Q: How can a nanobody grip a site that mixes greasy side chains, strand backbone and acidic helix residues? The target is a DUF433 domain-containing protein from Xenococcus sp. PCC 7305.

Target: MFSTIKLEDYFDFYSANDIRLKGHRVGIENILDYYLEGYTPEEINGNLPSLSLEEIHATITYYLHNRPQIDTYLADLTEDREQRYQEFYVNPPAIVRKLQAEMARRVTKKR

Starting nanobody: QVQLVESGGGLVQPGRSLRLSCAASGYISNIYYMAWYRQAPGKQRELVASIIFGVILLYADSVKGRFTISRDNGKNTVYLQMNSLKPEDTAVYYCNVNGKDYWGQGTQVTVSS

A model of the two together, with the target as the first chain:
């Protein structure tokens, strides 16, 4: 008996910017970043040993089938990560601001 | 530049159906995520339904079982089939692409006896 499997069945779609391999905490970008740097599926497996070669090949196949859309998804992920970094740097969480202010007061209090 | 054109709204009686469509045009880098939002007067815009890479991501609890989101893979068009409409569904409906902060004029849906 042959089963029908869709490529989407390998993934969990959590949000507009969170697609992971089903059963793993690994986002597709983690695999695709290696692939786009020229790594073979076997080399990727060596760096992500919890994944099967089947899962890695499925991710690469899904990418190649949806290349323009996934290229845009990956670019948007990078942009969102940079925006969050800039927001953290410019407007740090309250606990970080308290620490920075405390350290600045300690420096200015030295005699 | 991105242009979103929502259509298919109207005035209907409770229990009836409407089909909304949204066409995305202009310089949009390859759409992978599409969603419908709605905004009633004096309320915040709320997510109604979303779809990513052809996979339905969510429906708001208030519309589950009544609304169906779909997209045309060959075109940058998303649809919202709205069945069993209620007065509480009255709002301007907006589409969204790739989660970006860009909005069209929306399409008015009014459900009233």
């Amino acid at each position: 008996m042959f089963s029908t499997i869709k490529l989407e069945d390998y993934f969990d779609f959590y949000s507009a910017n969170d697609i992971r391999l089903k059963g793993h905490r690994v986002g597709i970008e983690n695999i695709l970043d290696y692939y786009l740097e020229g790594y073979t599926p076997e080399e990727i497996n060596g760096n992500l040993p919890s994944l099967s070669l089947e899962e890695i090949h499925a991710t690469i196949t899904y990418y190649l089938h949806n290349r323009p859309q996934i290229d845009t998804y990956l670019a948007d992920l990078t942009e969102d990560r940079e925006q969050r970094y800039q927001e953290f740097y410019v407007n740090p969480p309250a606990i970080v601001r308290k620490l920075q202010a405390e350290m600045a007061r300690r420096v200015t209090k030295k005699r | 530049q991105v242009q979103l054109v929502e259509s298919g709204g109207g005035l209907v009686q409770p229990g009836r159906s409407l089909r909304l469509s949204c066409a995305a045009s202009g310089y949009i880098s390859n759409i992978y995520y599409m969603a419908w939002y709605r905004q009633a007067p004096g309320k915040q815009r709320e997510l109604v339904a979303s779809i990513i890479f052809g996979v339905i991501l969510l429906y708001a609890d208030s519309v589950k079982g009544r609304f169906t989101i779909s997209r045309d893979n060959g075109k940058n068009t998303v649809y919202l089939q709205m069945n069993s409409l209620k007065p509480e569904d009255t709002a301007v409906y907006y589409c969204n692409v790739n989660g970006k902060d860009y909005w069209g004029q929306g399409t008015q849906v009014t459900v009233s006896s």

A: It has to cover nonpolar surface while giving buried polar groups partners. All structures and binding effects here are computed, not measured. Numbering runs sequentially along each chain, without an antibody scheme. Each candidate is compared with the working design, the best so far.

Q: Binder I52 touches target F13, A16 and I19, binder L57 touches target F13, Y14 and S15, and binder N98 grazes target T72 and D76. What do I52->V, L57->F and N98->F do?

A: Predicted binding is far weaker, with no reliable placement. Shrinking one strand contact while enlarging another may spoil the fit.

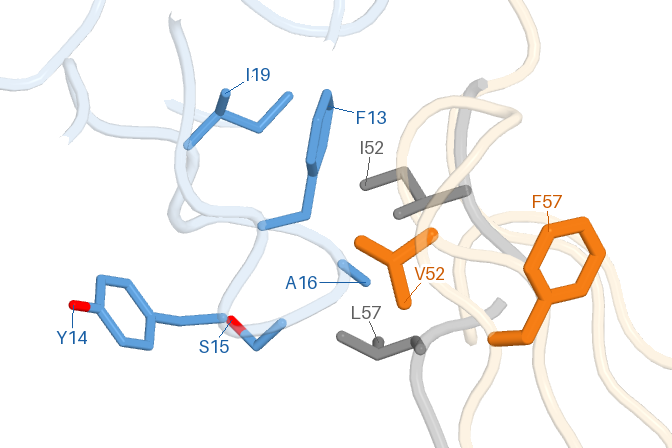
I52->V and L57->F overlaid on the earlier pose near target F13 and I19, with old side chains gray, new ones orange and target residues blue. Each close-up shows one of several predicted models, with close polar atoms joined by dashes; the text follows the consensus of the predictions, so the two can differ.

Q: What about I52->A and L57->I, at those same strand contacts?

A: This candidate is predicted to bind more weakly. Binder A52 only brushes target F13, and binder I57 has no lasting partner, probably leaving the strands poorly covered.

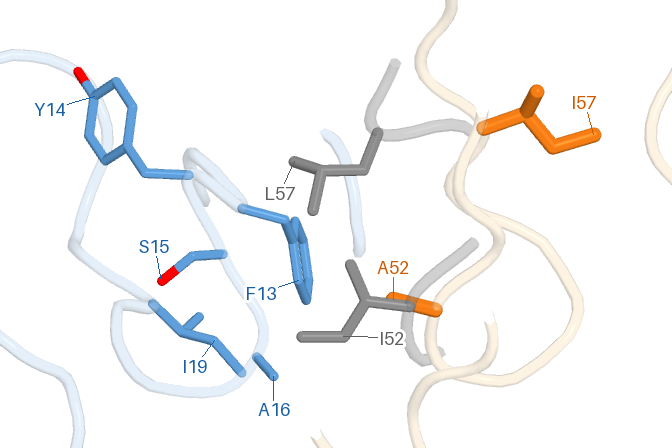
I52->A and L57->I near target F13, A16 and I19.

Q: Binder S29 has no steady partner, while binder K100 forms salt bridges with target D76 and E79. How do S29->L and K100->Y fare?

A: Predicted binding is about the same, so neither is kept. Binder L29 stays free, while binder Y100 hydrogen-bonds to target D76, perhaps offsetting the lost bridges.

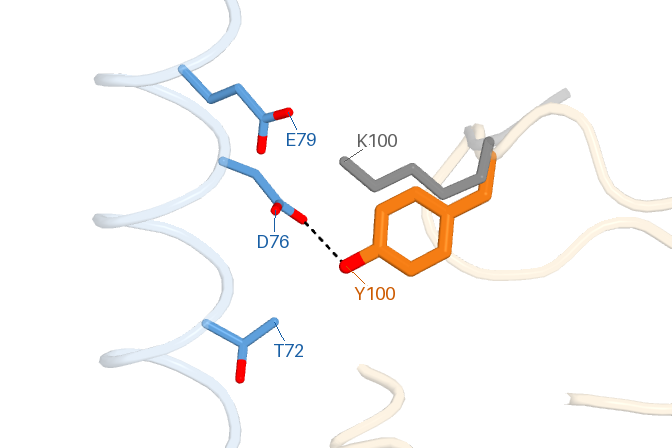
K100->Y near target D76 and E79.

Q: Binder N30 rests against target P68 and T72, and binder F53 against target F13, I19, Q69 and I70. What of N30->D and F53->V?

A: Predicted binding is weaker. Binder D30 meets target P68 and Q69, and binder V53 touches only target Y62 and N66. Valine seems too short to span strand and helix.

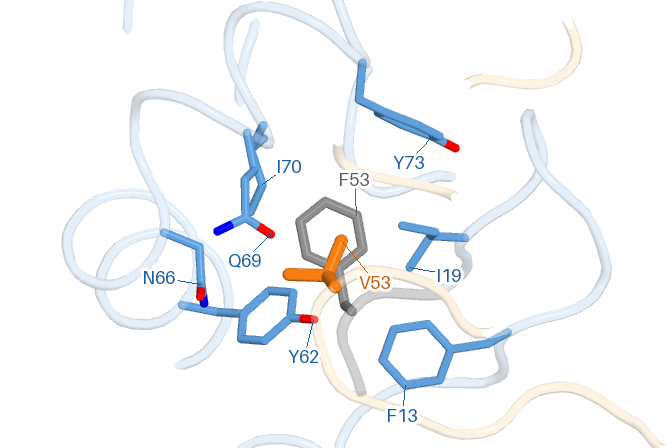
F53->V near target F13, Y62, N66 and I70.

Q: Binder Y33 touches target A16. What happens with Y33->F plus S29->N?

A: Predicted binding hardly changes, and the working design stays. Binder N29 grazes target T72, and binder F33 still meets target A16, suggesting the hydroxyl is dispensable.

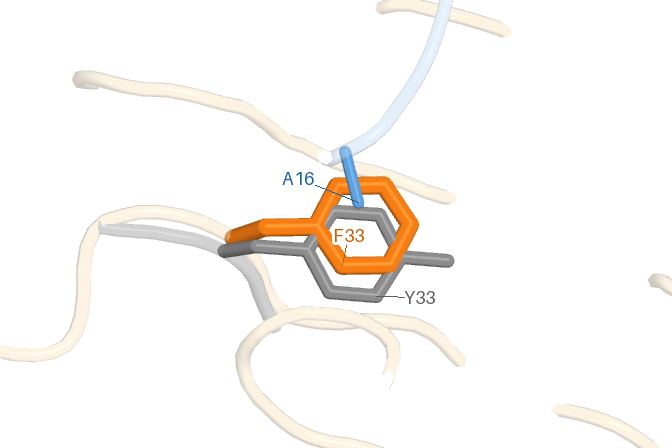
Y33->F beside target A16.

Q: And N30->R with F53->Q, at the contacts with target P68 and F13 respectively?

A: The candidate is predicted to bind far more weakly and has no dependable pose. A polar amide may suit the greasy patch around target F13 and I70 poorly.

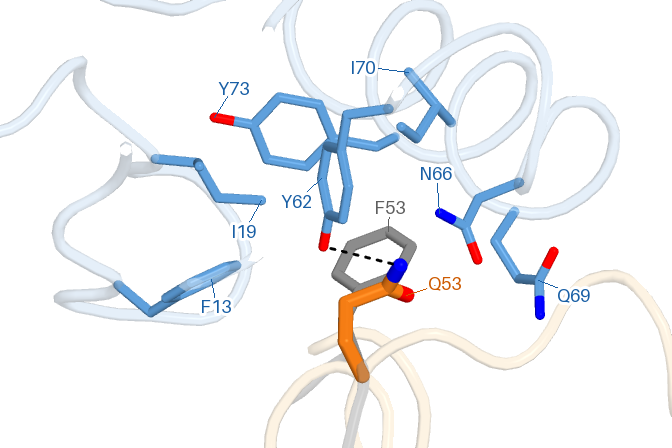
F53->Q near target F13, I19 and I70.

Q: Binder Y32 lies against target T72, Y73 and D76, hydrogen-bonding to the last. What about Y32->R, with Y33->M beside target A16?

A: Predicted binding is far weaker, and the placement is uncertain. Arginine could pair with an acid, but may not replace the ring's packing.

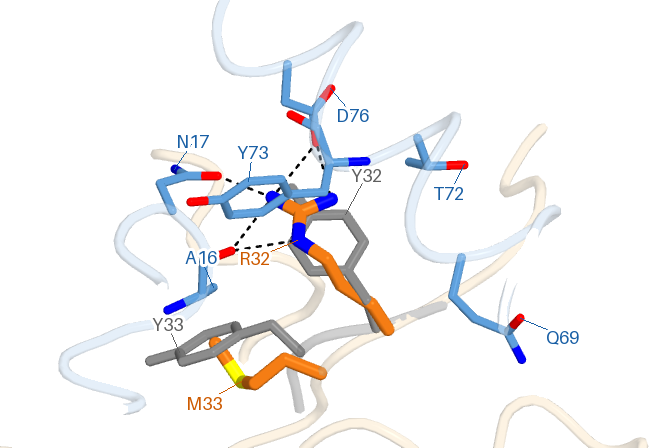
Y32->R and Y33->M near target A16, Y73 and D76.

Q: Binder V55 touches target E8 and F13. Suppose V55->D joins S29->P and, at the helix contact, Y32->W?

A: Much weaker binding is predicted. Binder W32 keeps the hydrogen bond to target D76, but binder P29 and D55 lack steady contacts, and binder I52 loses target A16 and I19. Repulsion between the aspartate and target E8 may contribute.

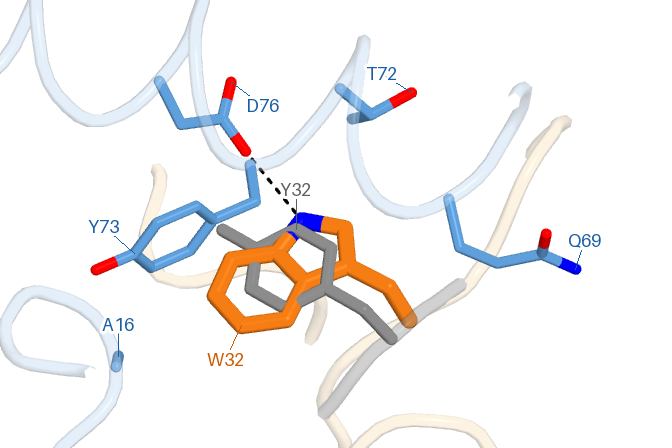
Y32->W near target T72, Y73 and D76.

Q: How about Y32->V, Y33->E and V55->T, where the old residues touch target Y73, A16 and F13 respectively?

A: This candidate is predicted to bind far more weakly. No trustworthy pose emerges, though losing two rings plausibly removes useful packing.

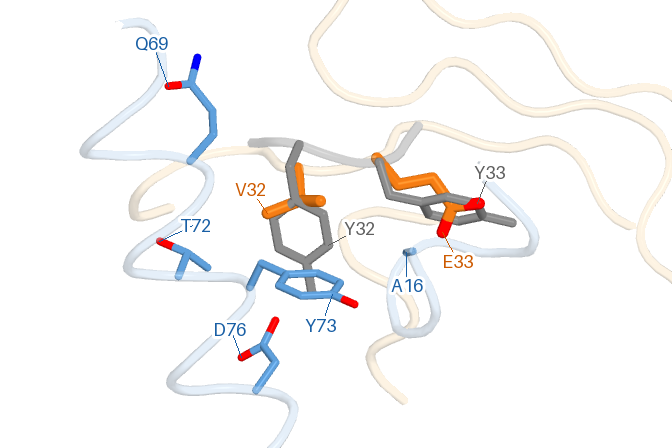
Y32->V and Y33->E near target A16, Y73 and D76.

Q: Back at the contacts with target P68 and F13, what do N30->L and F53->Y give?

A: Far weaker predicted binding, without a settled pose. The added hydroxyl may be hard to bury, or the leucine may be responsible.

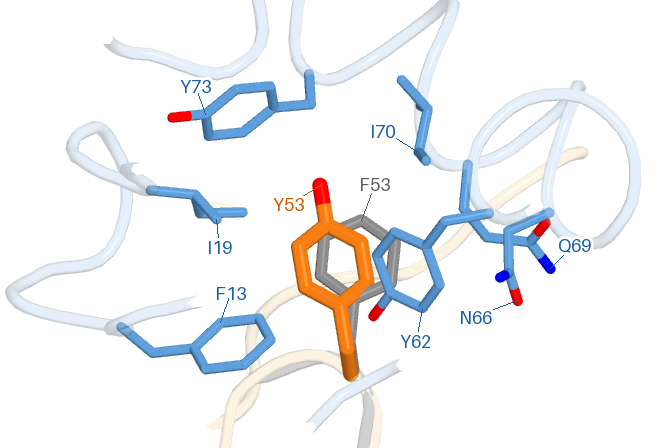
F53->Y overlaid on the earlier pose near target F13, I19 and I70.

Q: Binder I31 only brushes target Q69. What about I31->F, with Y32->T at the contact with target D76?

A: Predicted binding is much weaker, and the contacts are unclear. Threonine is probably too short to reach the acid as tyrosine does.

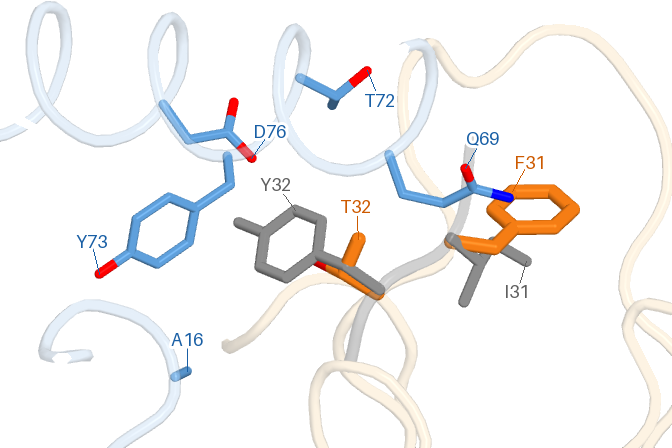
Y32->T and I31->F overlaid on the earlier pose near target Q69 and D76.

Q: Binder Y32 and N98 both border target T72 and D76. What follows from Y32->D and N98->A?

A: The candidate is predicted to bind far more weakly, with no reliable arrangement. The new carboxylate may repel target D76.

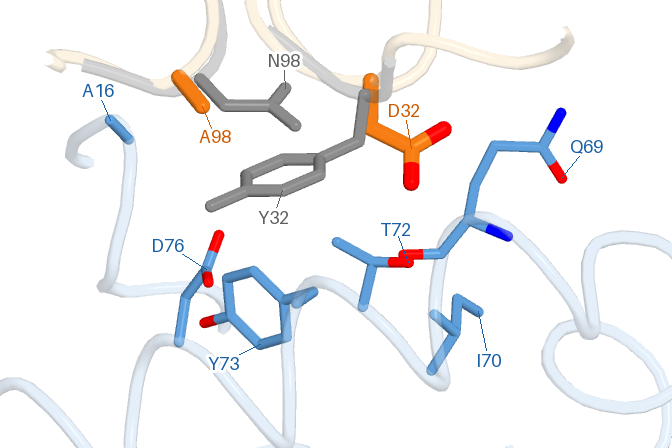
Y32->D and N98->A overlaid on the earlier pose near target T72 and D76.

Q: And N30->S, Y32->L and F53->W, at the contacts with target P68, D76 and F13 respectively?

A: Predicted binding is far weaker, and the pose is unresolved. Leucine cannot supply tyrosine's hydrogen bond, and tryptophan may crowd its site.

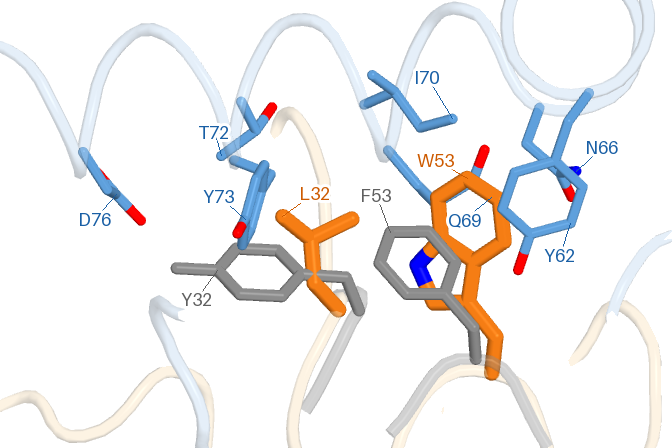
F53->W and Y32->L overlaid on the earlier pose near target I70, Y73 and D76.

Q: What about S29->T, at a free position, with N30->S and F53->M at the contacts with target P68 and F13?

A: This candidate is predicted to bind more tightly and becomes the working design. Binder T29 grazes target T72, binder S30 meets target P68 and Q69, and binder M53 touches target F13, N66, Q69 and I70. Flexible, nonpolar methionine may fit between strand and helix better than a ring, though no substitution is isolated.

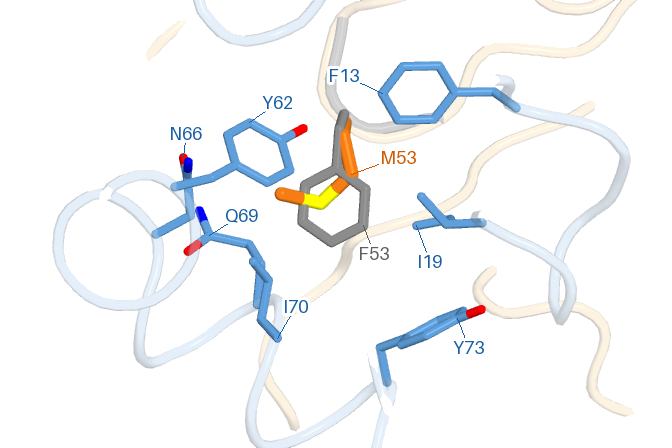
F53->M near target F13, N66, Q69 and I70.

Q: Binder Y32 now also touches target Q69, which binder I31 grazes, and binder L57 still lines target F13 through S15. What of I31->T, Y32->M and L57->N?

A: Predicted binding is far weaker, with no credible placement. Losing the tyrosine is a plausible cause, given the earlier pattern.

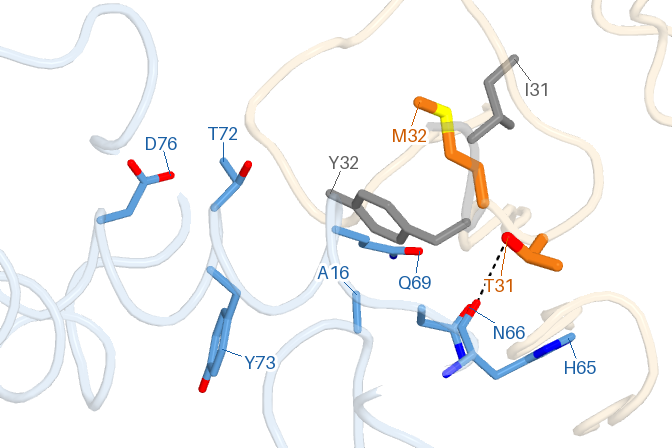
Y32->M and I31->T near target Q69, Y73 and D76.

Q: And Y32->I with L57->P, at those same helix and strand contacts?

A: The candidate is predicted to bind much more weakly, and its pose is uncertain. Isoleucine lacks both ring and hydroxyl, while proline may distort the binder's backbone.

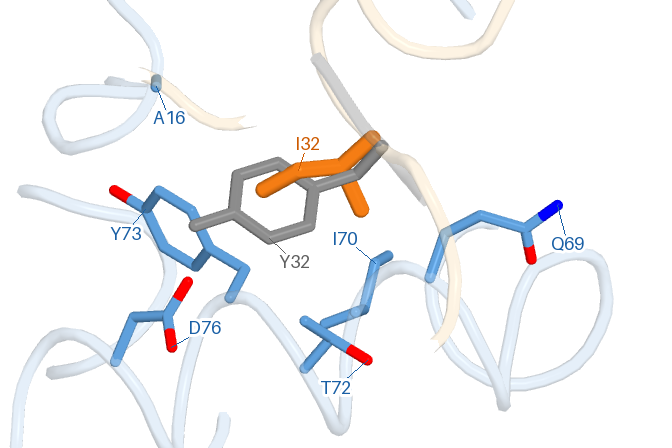
Y32->I near target T72, Y73 and D76.

Q: Binder S30 and M53 share target Q69, and binder V55 touches target E8 and F13. What do S30->N, M53->F and V55->S do?

A: Predicted binding is weaker. Binder N30 touches target P68 and binder F53 regains target I19, but binder S55 has no stable partner, and binder I52 loses target A16 and I19. That echoes the V55->D candidate, suggesting valine helps seat this loop.

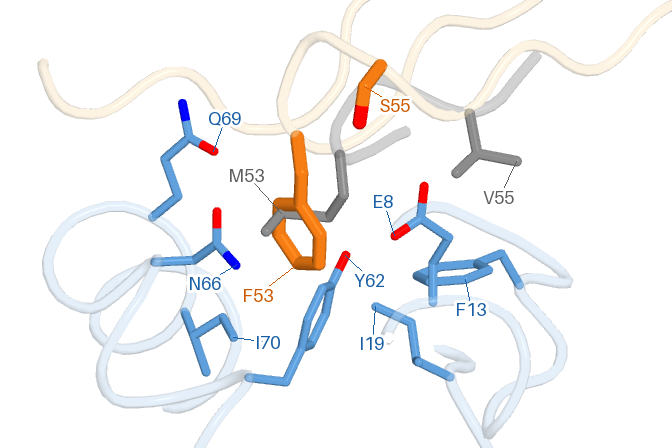
M53->F and V55->S near target E8, F13 and I70.

Q: Binder I52 still touches target F13, A16 and I19, and binder L57 lines target F13 through S15. What about I52->L and L57->N?

A: Predicted binding is stronger, and both substitutions are kept. Binder L52 touches target F13, S15 and I19, binder N57 hydrogen-bonds to the backbone of target F13 and Y14, and binder M53 gains target Y62. The amide probably satisfies exposed strand backbone, although leucine may share the credit, and L57->N does not rescue the earlier candidate lacking binder Y32.

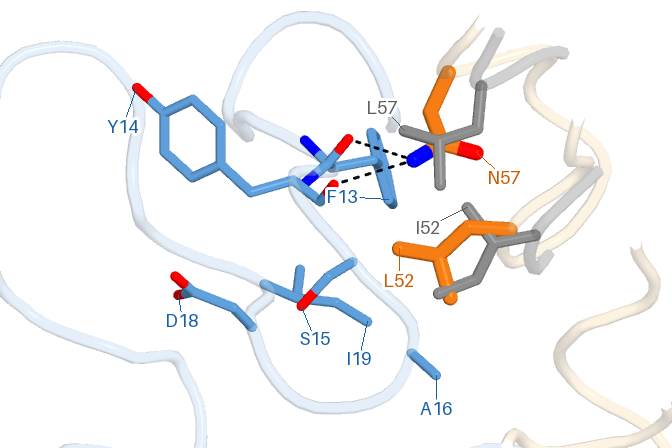
I52->L and L57->N near target F13, Y14, S15 and I19.

Q: Which design is best overall?

A: The one carrying S29->T, N30->S, I52->L, F53->M and L57->N: QVQLVESGGGLVQPGRSLRLSCAASGYITSIYYMAWYRQAPGKQRELVASILMGVINLYADSVKGRFTISRDNGKNTVYLQMNSLKPEDTAVYYCNVNGKDYWGQGTQVTVSS

It is predicted to bind far more tightly than the start, with a confidently modelled interface.

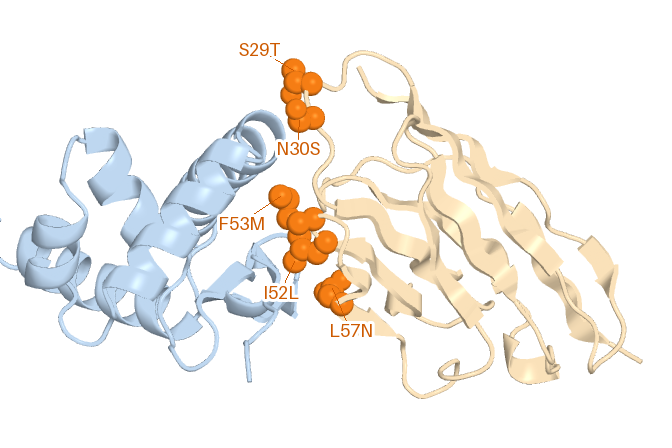
The final complex, with the target pale blue, the binder pale orange and side chains differing from the start as orange spheres.

Q: What does this target want from a binder?

A: The predictions favor tyrosine at binder position 32, lying along the helix and hydrogen-bonding to target D76. Around target F13 they favor nonpolar binder residues L52, M53 and V55, with binder N57 engaging the strand backbone. Binder S30 suits the edge by target P68, binder position 33 accepts tyrosine or phenylalanine, and position 100 accepts lysine or tyrosine.

Because the substitutions come in groups, individual effects remain inferences. Still, the predictions argue against replacing binder Y32, shrinking position 52, making 55 polar, or putting a short, polar or oversized side chain at 53.